Student: The binder covers a broad surface of a DUF2948 domain-containing protein from Oceanibaculum, spanning helices, strands and their connecting loops.

The target is: MTDFRPLKLRGEDAEDMVVIAACLQDAVVPVEDIVFRPGSEHAPGEFVMVAQRFRWEMLGPDEKPVEGDRYERVLCGVTFPGVHRVRLSDIDRRWDRDELLNLLTLVATEEQGAARIDLVFAGNKAIRLEVARPACALEDYGQPWPTIFRPRHPVAG

The starting design, a 91-residue minibinder, is: MTLAKKMIKAQRKFAGLDGGILKNKEDMEIEPLNPESRAELFKNEKTPGVVEIKASKVLSIAEEIAKEKNLDLEGLKKAIRSVVRELIEAN

The predicted pose of the binder on its target:
């Protein structure tokens, strides 16, 4: 039976973000699919993005993607709760609304009662989430689609 | 100590926290897109019946595999992905 089984994953501390990052490596995130819902007195802030997630879990344990081969991507909602501030690096929402971001990794840092999650994208772009504690919910939705693996060329500056 | 903690240190170094990726950061709110954006549609549509996997469970199993097979950080990452697949298929 080959029915699609979506991934629904929850992480609740800094070490858990290692798992989230491994699943989201090389995800494509359109800038237009990012939303921040600022907090109020009634609800903490929330950062949401829709990622075109590469389905790494479908590869064999030692399999590497091969140029020209077919793999799968799927739409994936990624939610970070408890976000009270969002900082952007080299991303201009006004002029880059059609831009596609390539997520390389994410990492949580905890210091002196504060925490942040850094989303690191190709091209020296980043989003920093200032959070009460590191947490993330990830949920595939929709149906996967085929994608052709293309190796990345080095990017000059 | 654990491979997960070693991975966090490696990821912080890669993130360039001392290397400039965040040197030009600006405070800015990302406003909600229109109600038809995929981010807004996702928040309004949930897929019931899908079993939620805890990342801590994935990590615990993946670290055990990595220790037994003496894997490095790249190996831990691959183990995580394999455990994710196994847990999805078990549901």
């Amino acid at each position: 039976m080959t029915d699609f089984r979506p991934l629904k994953l929850r992480g609740e501390d800094a070490e858990d973000m290692v798992v989230i990052a491994a699943c989201l490596q090389d995800a494509v995130v359109p800038v237009e699919d990012i939303v921040f819902r600022p907090g109020s007195e009634h609800a903490p802030g929330e950062f949401v993005m829709v990622a075109q997630r590469f389905r790494w879990e479908m590869l064999g344990p030692d399999e590497k993607p091969v140029e020209g081969d077919r793999y799968e991507r799927v739409l994936c909602g990624v939610t970070f709760p408890g976000v009270h501030r969002v900082r952007l690096s080299d991303i201009d929402r006004r002029w880059d609304r059609d831009e596609l971001l390539n997520l390389l990794t994410l990492v949580a840092t905890e210091e002196q009662g504060a925490a942040r999650i850094d989303l690191v994208f190709a091209g020296n772009k980043a989003i920093r989430l200032e959070v009460a504690r590191p947490a993330c919910a990830l949920e595939d939705y929709g149906q996967p689609w085929p994608t052709i693996f293309r190796p990345r060329h080095p990017v000059a500056g | 100590m654990t491979l997960a903690k070693k991975m966090i240190k490696a990821q912080r170094k890669f993130a360039g926290l001392d290397g400039g990726i965040l040197k030009n950061k600006e405070d800015m709110e990302i406003e909600p897109l229109n109600p038809e954006s995929r981010a807004e549609l996702f928040k309004n549509e949930k897929t019931p019946g899908v079993v939620e996997i805890k990342a801590s469970k994935v990590l615990s199993i993946a670290e055990e595999i990595a220790k037994e097979k003496n894997l490095d950080l790249e190996g831990l990452k691959k183990a995580i992905r394999s455990v994710v697949r196994e847990l999805i298929e078990a549901n």

How do they fit together?

Tutor: Binder helices 1, 3 and 4 gather around the target's helical stretch from Ala14 to Cys23. Helix 2 lies across strands near target Val48, and two loops pair backbones with the target at Lys8, Arg10 and Leu88. All structures and binding effects here are computed, not measured. Each trial mutates the parent sequence, meaning the best design so far.

Student: Is F14Q, A39I, A55Y and K77N predicted to improve on the parent sequence?

Tutor: No, it is a large predicted step backward. No reliable bound structure emerges. Binder Ala55, in helix 3, normally sits against target Asp16 and Val19, so tyrosine may not fit, though the other three mutations also alter contact residues.

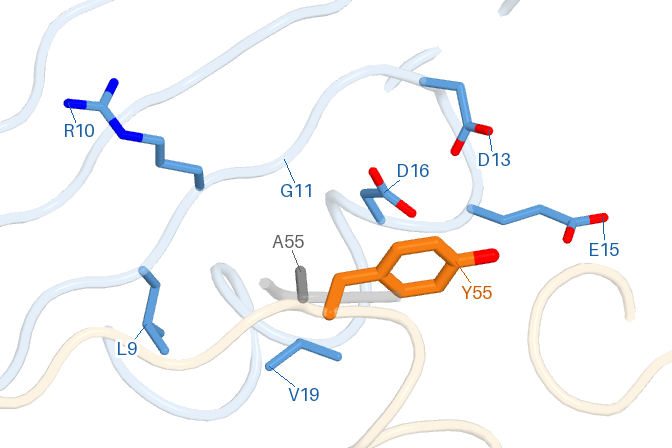
A55Y beside target Arg10, Asp16 and Val19, with the old side chain gray, the new one orange and target residues blue. Dashes in these pictures mark polar contacts in a single prediction; some don't hold up in repeat predictions, and the text doesn't count them.

Student: Do E29I, K43L, E52Q and A55F reduce affinity?

Tutor: Yes, predicted affinity falls sharply, and the binder's placement is again uncertain. Binder Lys43 and Glu52 lose the charges that pair with target Glu46 and Arg10. An aromatic replacing Ala55 is a shared suspect, but is not isolated.

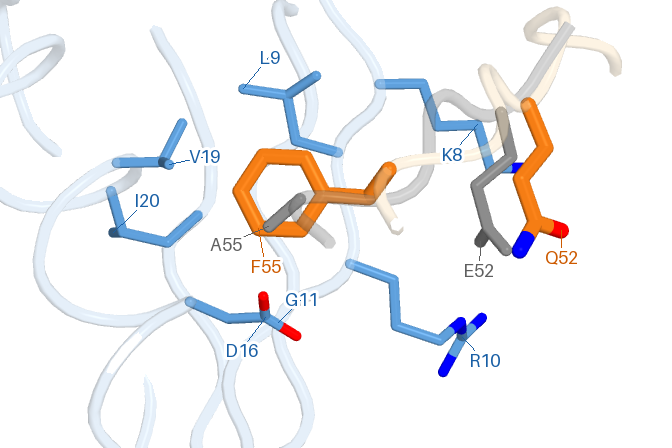
A55F and E52Q near target Lys8, Arg10 and Val19.

Student: I'm thinking about I8F with I80V. Worth it?

Tutor: Not for binding; little change is expected. In helix 1, Phe8 touches target Ala108 instead of Ala14, Glu15 and Val18. In helix 4, the smaller Val80 still reaches target Val19 and Ala22.

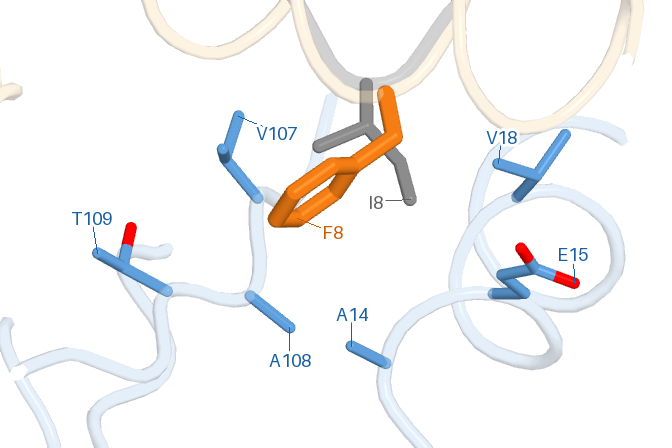
I8F among target Ala14, Glu15, Val18 and Ala108.

Student: Evaluate E29G, E40V, F42S and L59R.

Tutor: Predicted affinity barely moves. Replacing leucine in helix 3, Arg59 forms salt bridges with target Asp13, Glu15 and Asp16. But Ser42 loses phenylalanine's packing, Val40 trades a bridge to target Arg37 for nonpolar contacts, and the binder shifts. Gains and losses may cancel.

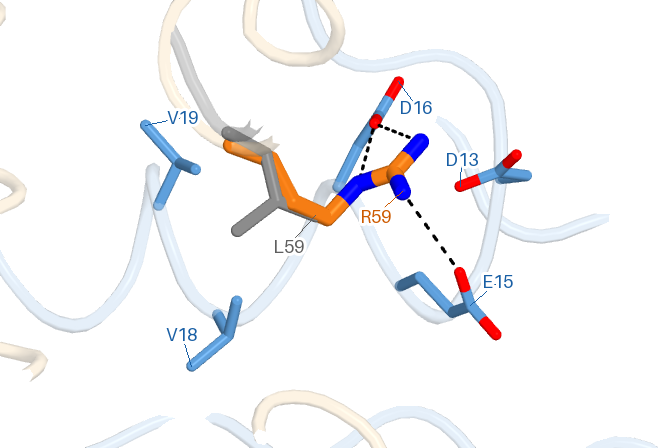
L59R beside target Asp13, Glu15 and Asp16.

Student: Is the R38N, R81I variant worse than the parent sequence?

Tutor: No, it is predicted to be about equivalent. Binder Asn38 replaces a salt bridge to target Asp33 with a hydrogen bond. In helix 4, Ile81 gives up hydrogen bonds to target Ala22 and Gln25 while resting against Ala22, Cys23, Trp56 and Glu57.

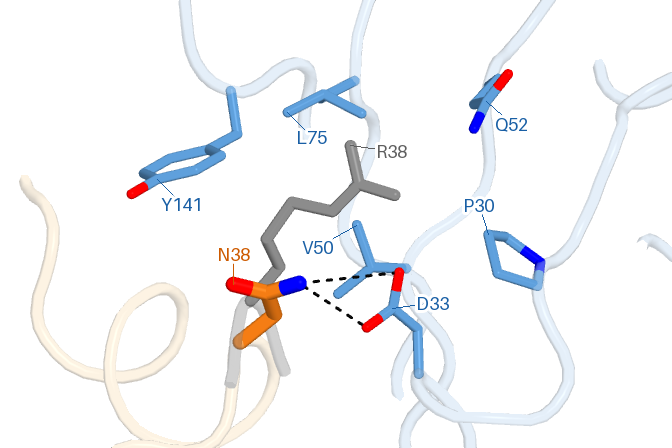
R38N near target Asp33, Val50 and Leu75.

Student: True or false: L17V with I80A strengthens binding.

Tutor: False; predicted binding is essentially unchanged. Where leucine only grazes the target, binder Val17 meets target Asp118 and hydrogen-bonds through its backbone to Arg128. Binder Ala80 no longer reaches target Val19 and Ala22.

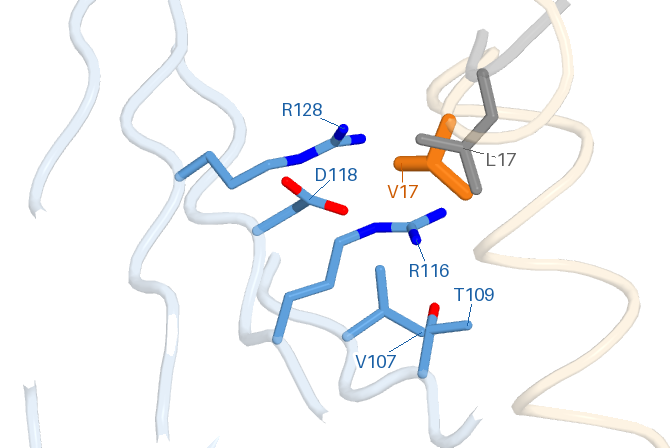
L17V near target Asp118 and Arg128.

Student: Would F42E, E52P, S82H and I88L be an improvement?

Tutor: No, the prediction is roughly equal. Binder Glu42 loses the ring's contacts, including target Val48 and Tyr141. Binder Pro52 stays against target Lys8 and Arg10 without a salt bridge, while binder His82 meets target Pro61 and binder Leu88 retains target Arg5.

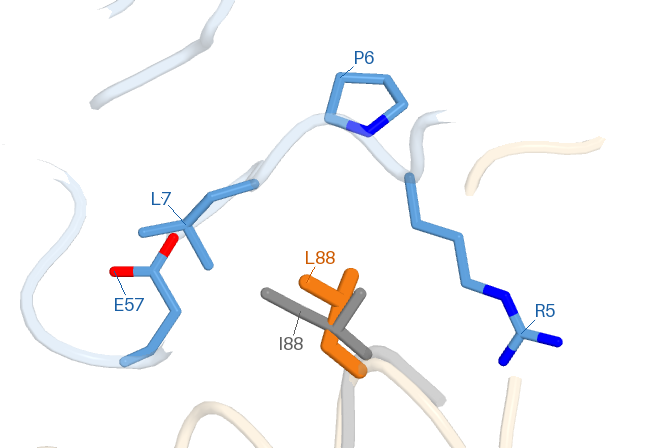
I88L beside target Arg5 and Leu7.

Student: Do K25W and I30N reduce affinity?

Tutor: No, predicted affinity increases, and this becomes the parent sequence. Both lie in the loop after helix 1. Binder Lys25 sits near the positive target residues Arg87 and Arg128; tryptophan lies against both, plus Leu88, Ser89 and Ala126. Replacing repulsion with a broad ring plausibly helps. However, binder Asn30 also moves from target Phe47, Val86 and Leu88 to Pro38, so the credit belongs to the pair.

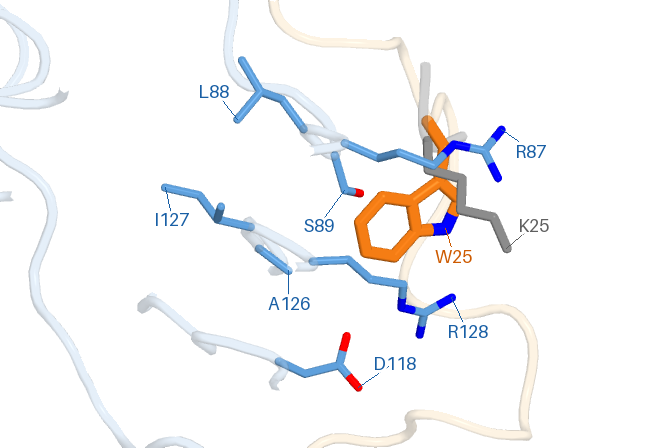
K25W among target Arg87, Ser89, Ala126 and Arg128.

Student: How about I8R with R81L? Worth it?

Tutor: Probably not; binding is predicted to fall. Binder Arg8 keeps isoleucine's contacts and adds a hydrogen bond to target Ala108. Binder Leu81 loses arginine's hydrogen bonds, but so does Ile81 in an earlier neutral trial. The contacts leave this decline unexplained.

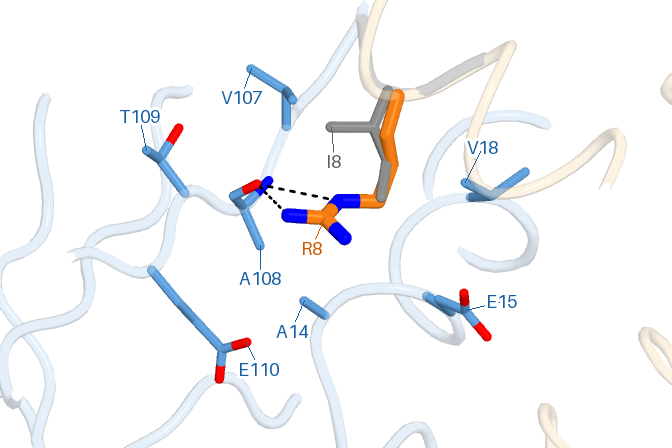
I8R near target Glu15, Val18 and Ala108.

Student: Evaluate E26T with T47Q.

Tutor: There is no discernible effect on predicted affinity. Binder Thr26 keeps the backbone pairing with target Leu88, which needs no particular side chain. Binder Gln47, also in a loop, touches target Glu139 without threonine's hydrogen bond.

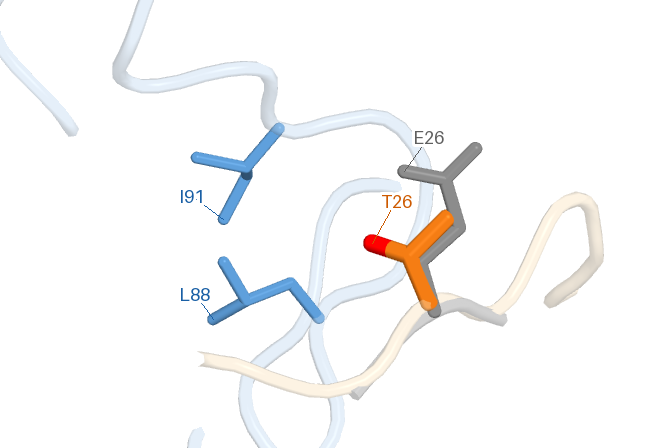
E26T beside target Leu88 and Ile91.

Student: Does the P32W, E40Y variant bind worse?

Tutor: No, it is computed to be about equivalent. Binder Trp32 finds no lasting partner despite its size. In helix 2, Tyr40 loses the bridge to target Arg37 and only brushes Val35, suggesting that bridge is dispensable.

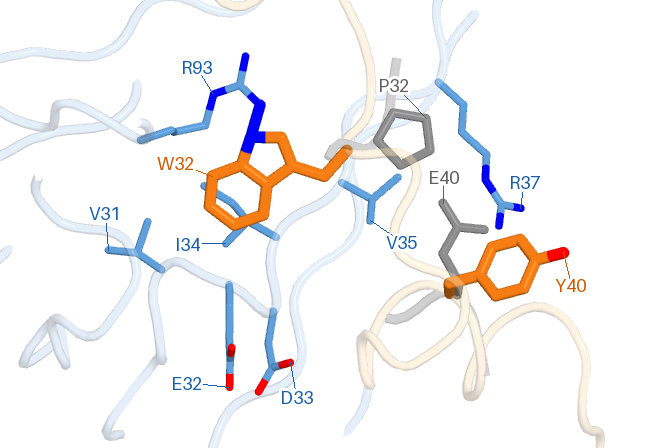
P32W and E40Y with target Val35, Arg37 and Arg93.

Student: True or false: L33F with R85P strengthens binding.

Tutor: False; predicted binding is far weaker, with no dependable bound arrangement. In the parent sequence, Leu33 touches target Arg93, while binder Arg85 lies against target Glu57 and hydrogen-bonds to Met58. Proline cannot donate that bond and may disrupt helix 4, though L33F could contribute.

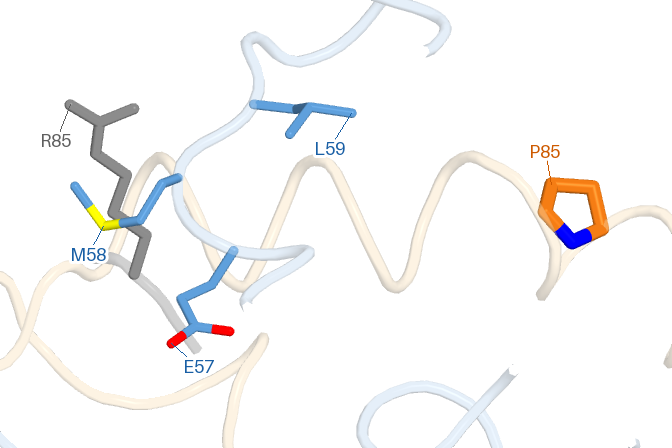
R85P, overlaid on the earlier design's pose, near target Glu57 and Met58.

Student: Are K23Y, E26T, N30T and E31D predicted to improve on the parent sequence?

Tutor: Yes, an improvement is predicted, and all four carry forward. Binder Tyr23 trades a backbone hydrogen bond for packing against target Ser89, Asn124 and Ala126. Binder Thr26 adds a hydrogen bond to target Leu88, and binder Thr30 reaches target Phe36 as well as Pro38. Where glutamate barely reaches target Arg93, binder Asp31 forms a salt bridge and also pairs backbones with target Phe36. The loop seems better seated, though no mutation can take sole credit.

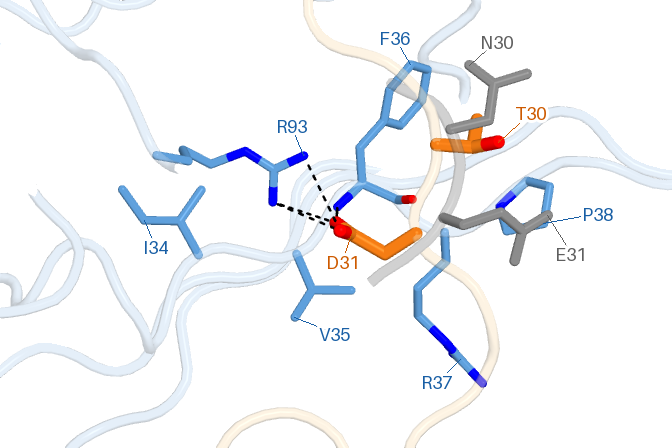
E31D and N30T beside target Phe36, Pro38 and Arg93.

Student: Do F42V and K78W reduce affinity?

Tutor: No, predicted affinity holds steady. Binder Val42 covers less surface than phenylalanine, touching target Val50 and Tyr141. In helix 4, Trp78 removes a positive charge near target Lys64 and meets Trp56, Leu59 and Pro65, perhaps compensating.

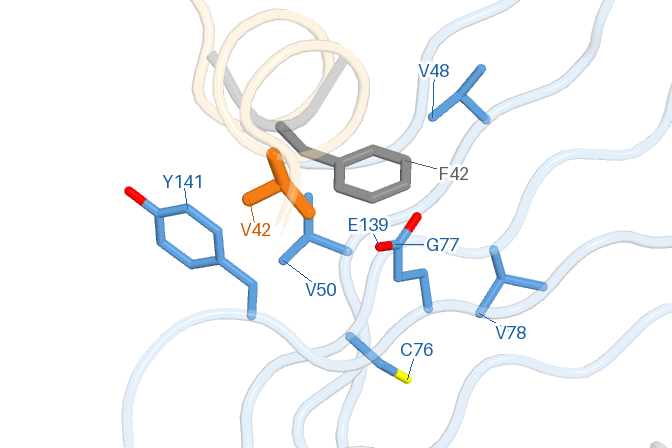
F42V near target Val48, Val50 and Tyr141.

Student: I'm considering T30K with I53Q. Worth it?

Tutor: Not for binding; no real change is expected. Binder Lys30 keeps threonine's partners. Binder Gln53 loses packing against target Leu9 but preserves the backbone bonds to Lys8 and Arg10, which may matter more.

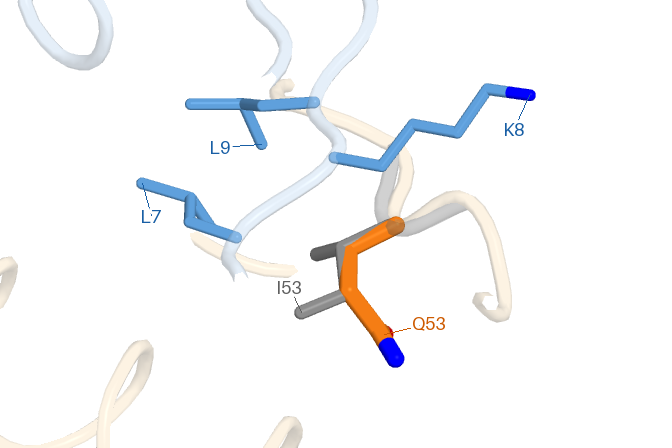
I53Q alongside target Leu7, Lys8 and Leu9.

Student: Evaluate I21H, N24D, A39L and I80L.

Tutor: Predicted affinity decreases. Binder His21 loses contact with target Asn124, and binder Asp24 exchanges a backbone bond to target Ser89 for a bridge to target Arg85. Both new leucines keep their predecessors' partners. A disturbed loop or crowding could be responsible, but the contacts don't settle it.

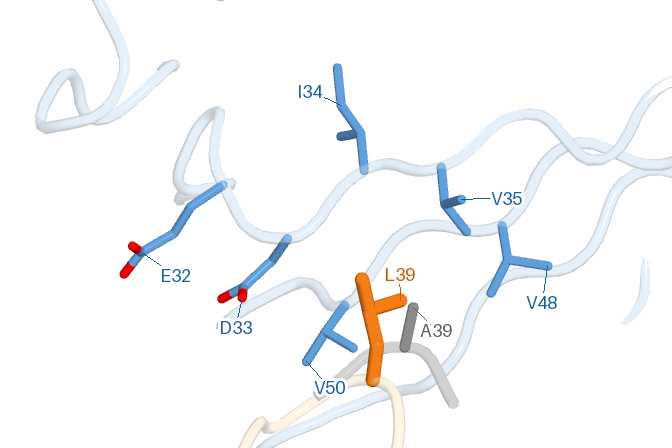
A39L near target Val35 and Val48.

Student: Is the L59E, R81K, S82A, R85Q variant worse than the parent sequence?

Tutor: Yes, it is predicted to be worse. Binder Glu59 puts negative charge beside target Glu15, where leucine packs. In helix 4, Lys81 and Gln85 lose the arginines' hydrogen bonds to the target backbone at Ala22 and Met58. Repulsion and lost bonds may both contribute.

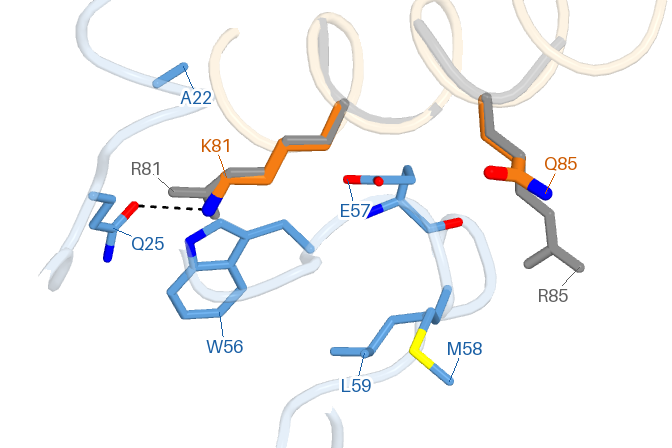
R81K and R85Q near target Ala22, Gln25, Glu57 and Met58.

Student: True or false: Q11T, T26V, V58L and I88E strengthen binding.

Tutor: False; predicted binding gets much weaker. Binder Thr11 loses the hydrogen bond to target Thr105, and binder Val26 keeps only its backbone pairing with target Leu88. Binder Glu88 lets go of target Arg5 and Leu7. These losses probably outweigh binder Leu58's added contact with target Leu9.

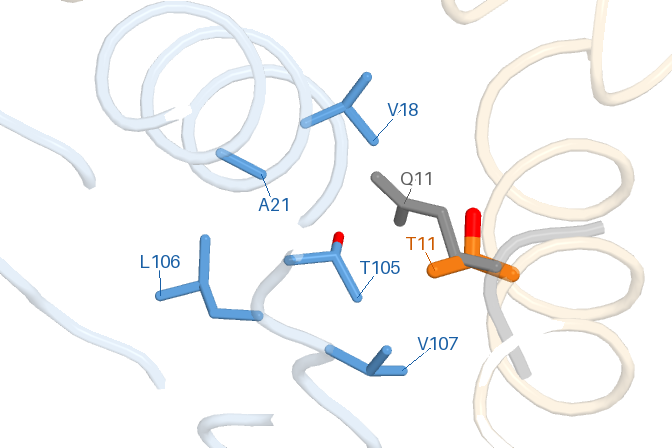
Q11T beside target Thr105 and Val107.

Student: Which design is best overall?

Tutor: The one carrying K23Y, K25W, E26T, I30T and E31D relative to the start. It is predicted to bind far better than the starting design, with a confidently modelled interface.

Its sequence is: MTLAKKMIKAQRKFAGLDGGILYNWTDMETDPLNPESRAELFKNEKTPGVVEIKASKVLSIAEEIAKEKNLDLEGLKKAIRSVVRELIEAN

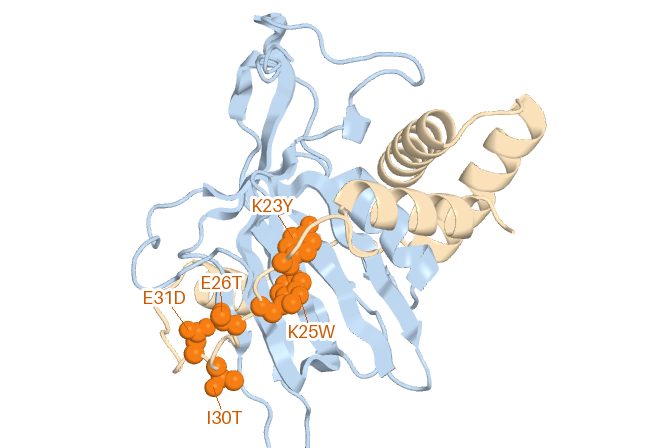
The final complex, with the target pale blue, the binder pale orange and side chains that differ from the start as orange spheres.

Student: What does this target want from a binder?

Tutor: The predictions favor a closely fitted loop after helix 1. That means aromatics at binder positions 23 and 25, against the target surface around Ser89 and Ala126, and short polar residues at 26, 30 and 31, along target Leu88, Phe36 and Arg93. These gains come in groups, so individual roles remain inferences.

Elsewhere, they favor keeping the backbone pairing at binder positions 53 and 55, small side chains at 39 and 55, hydrogen bonding from Gln11 and Arg85, and a nonpolar residue at 88. Binder Phe42 looks well packed yet appears replaceable. The choices to avoid, each seen only alongside other mutations, are an aromatic at binder position 55, proline within helix 4, and glutamate at 59 or 88.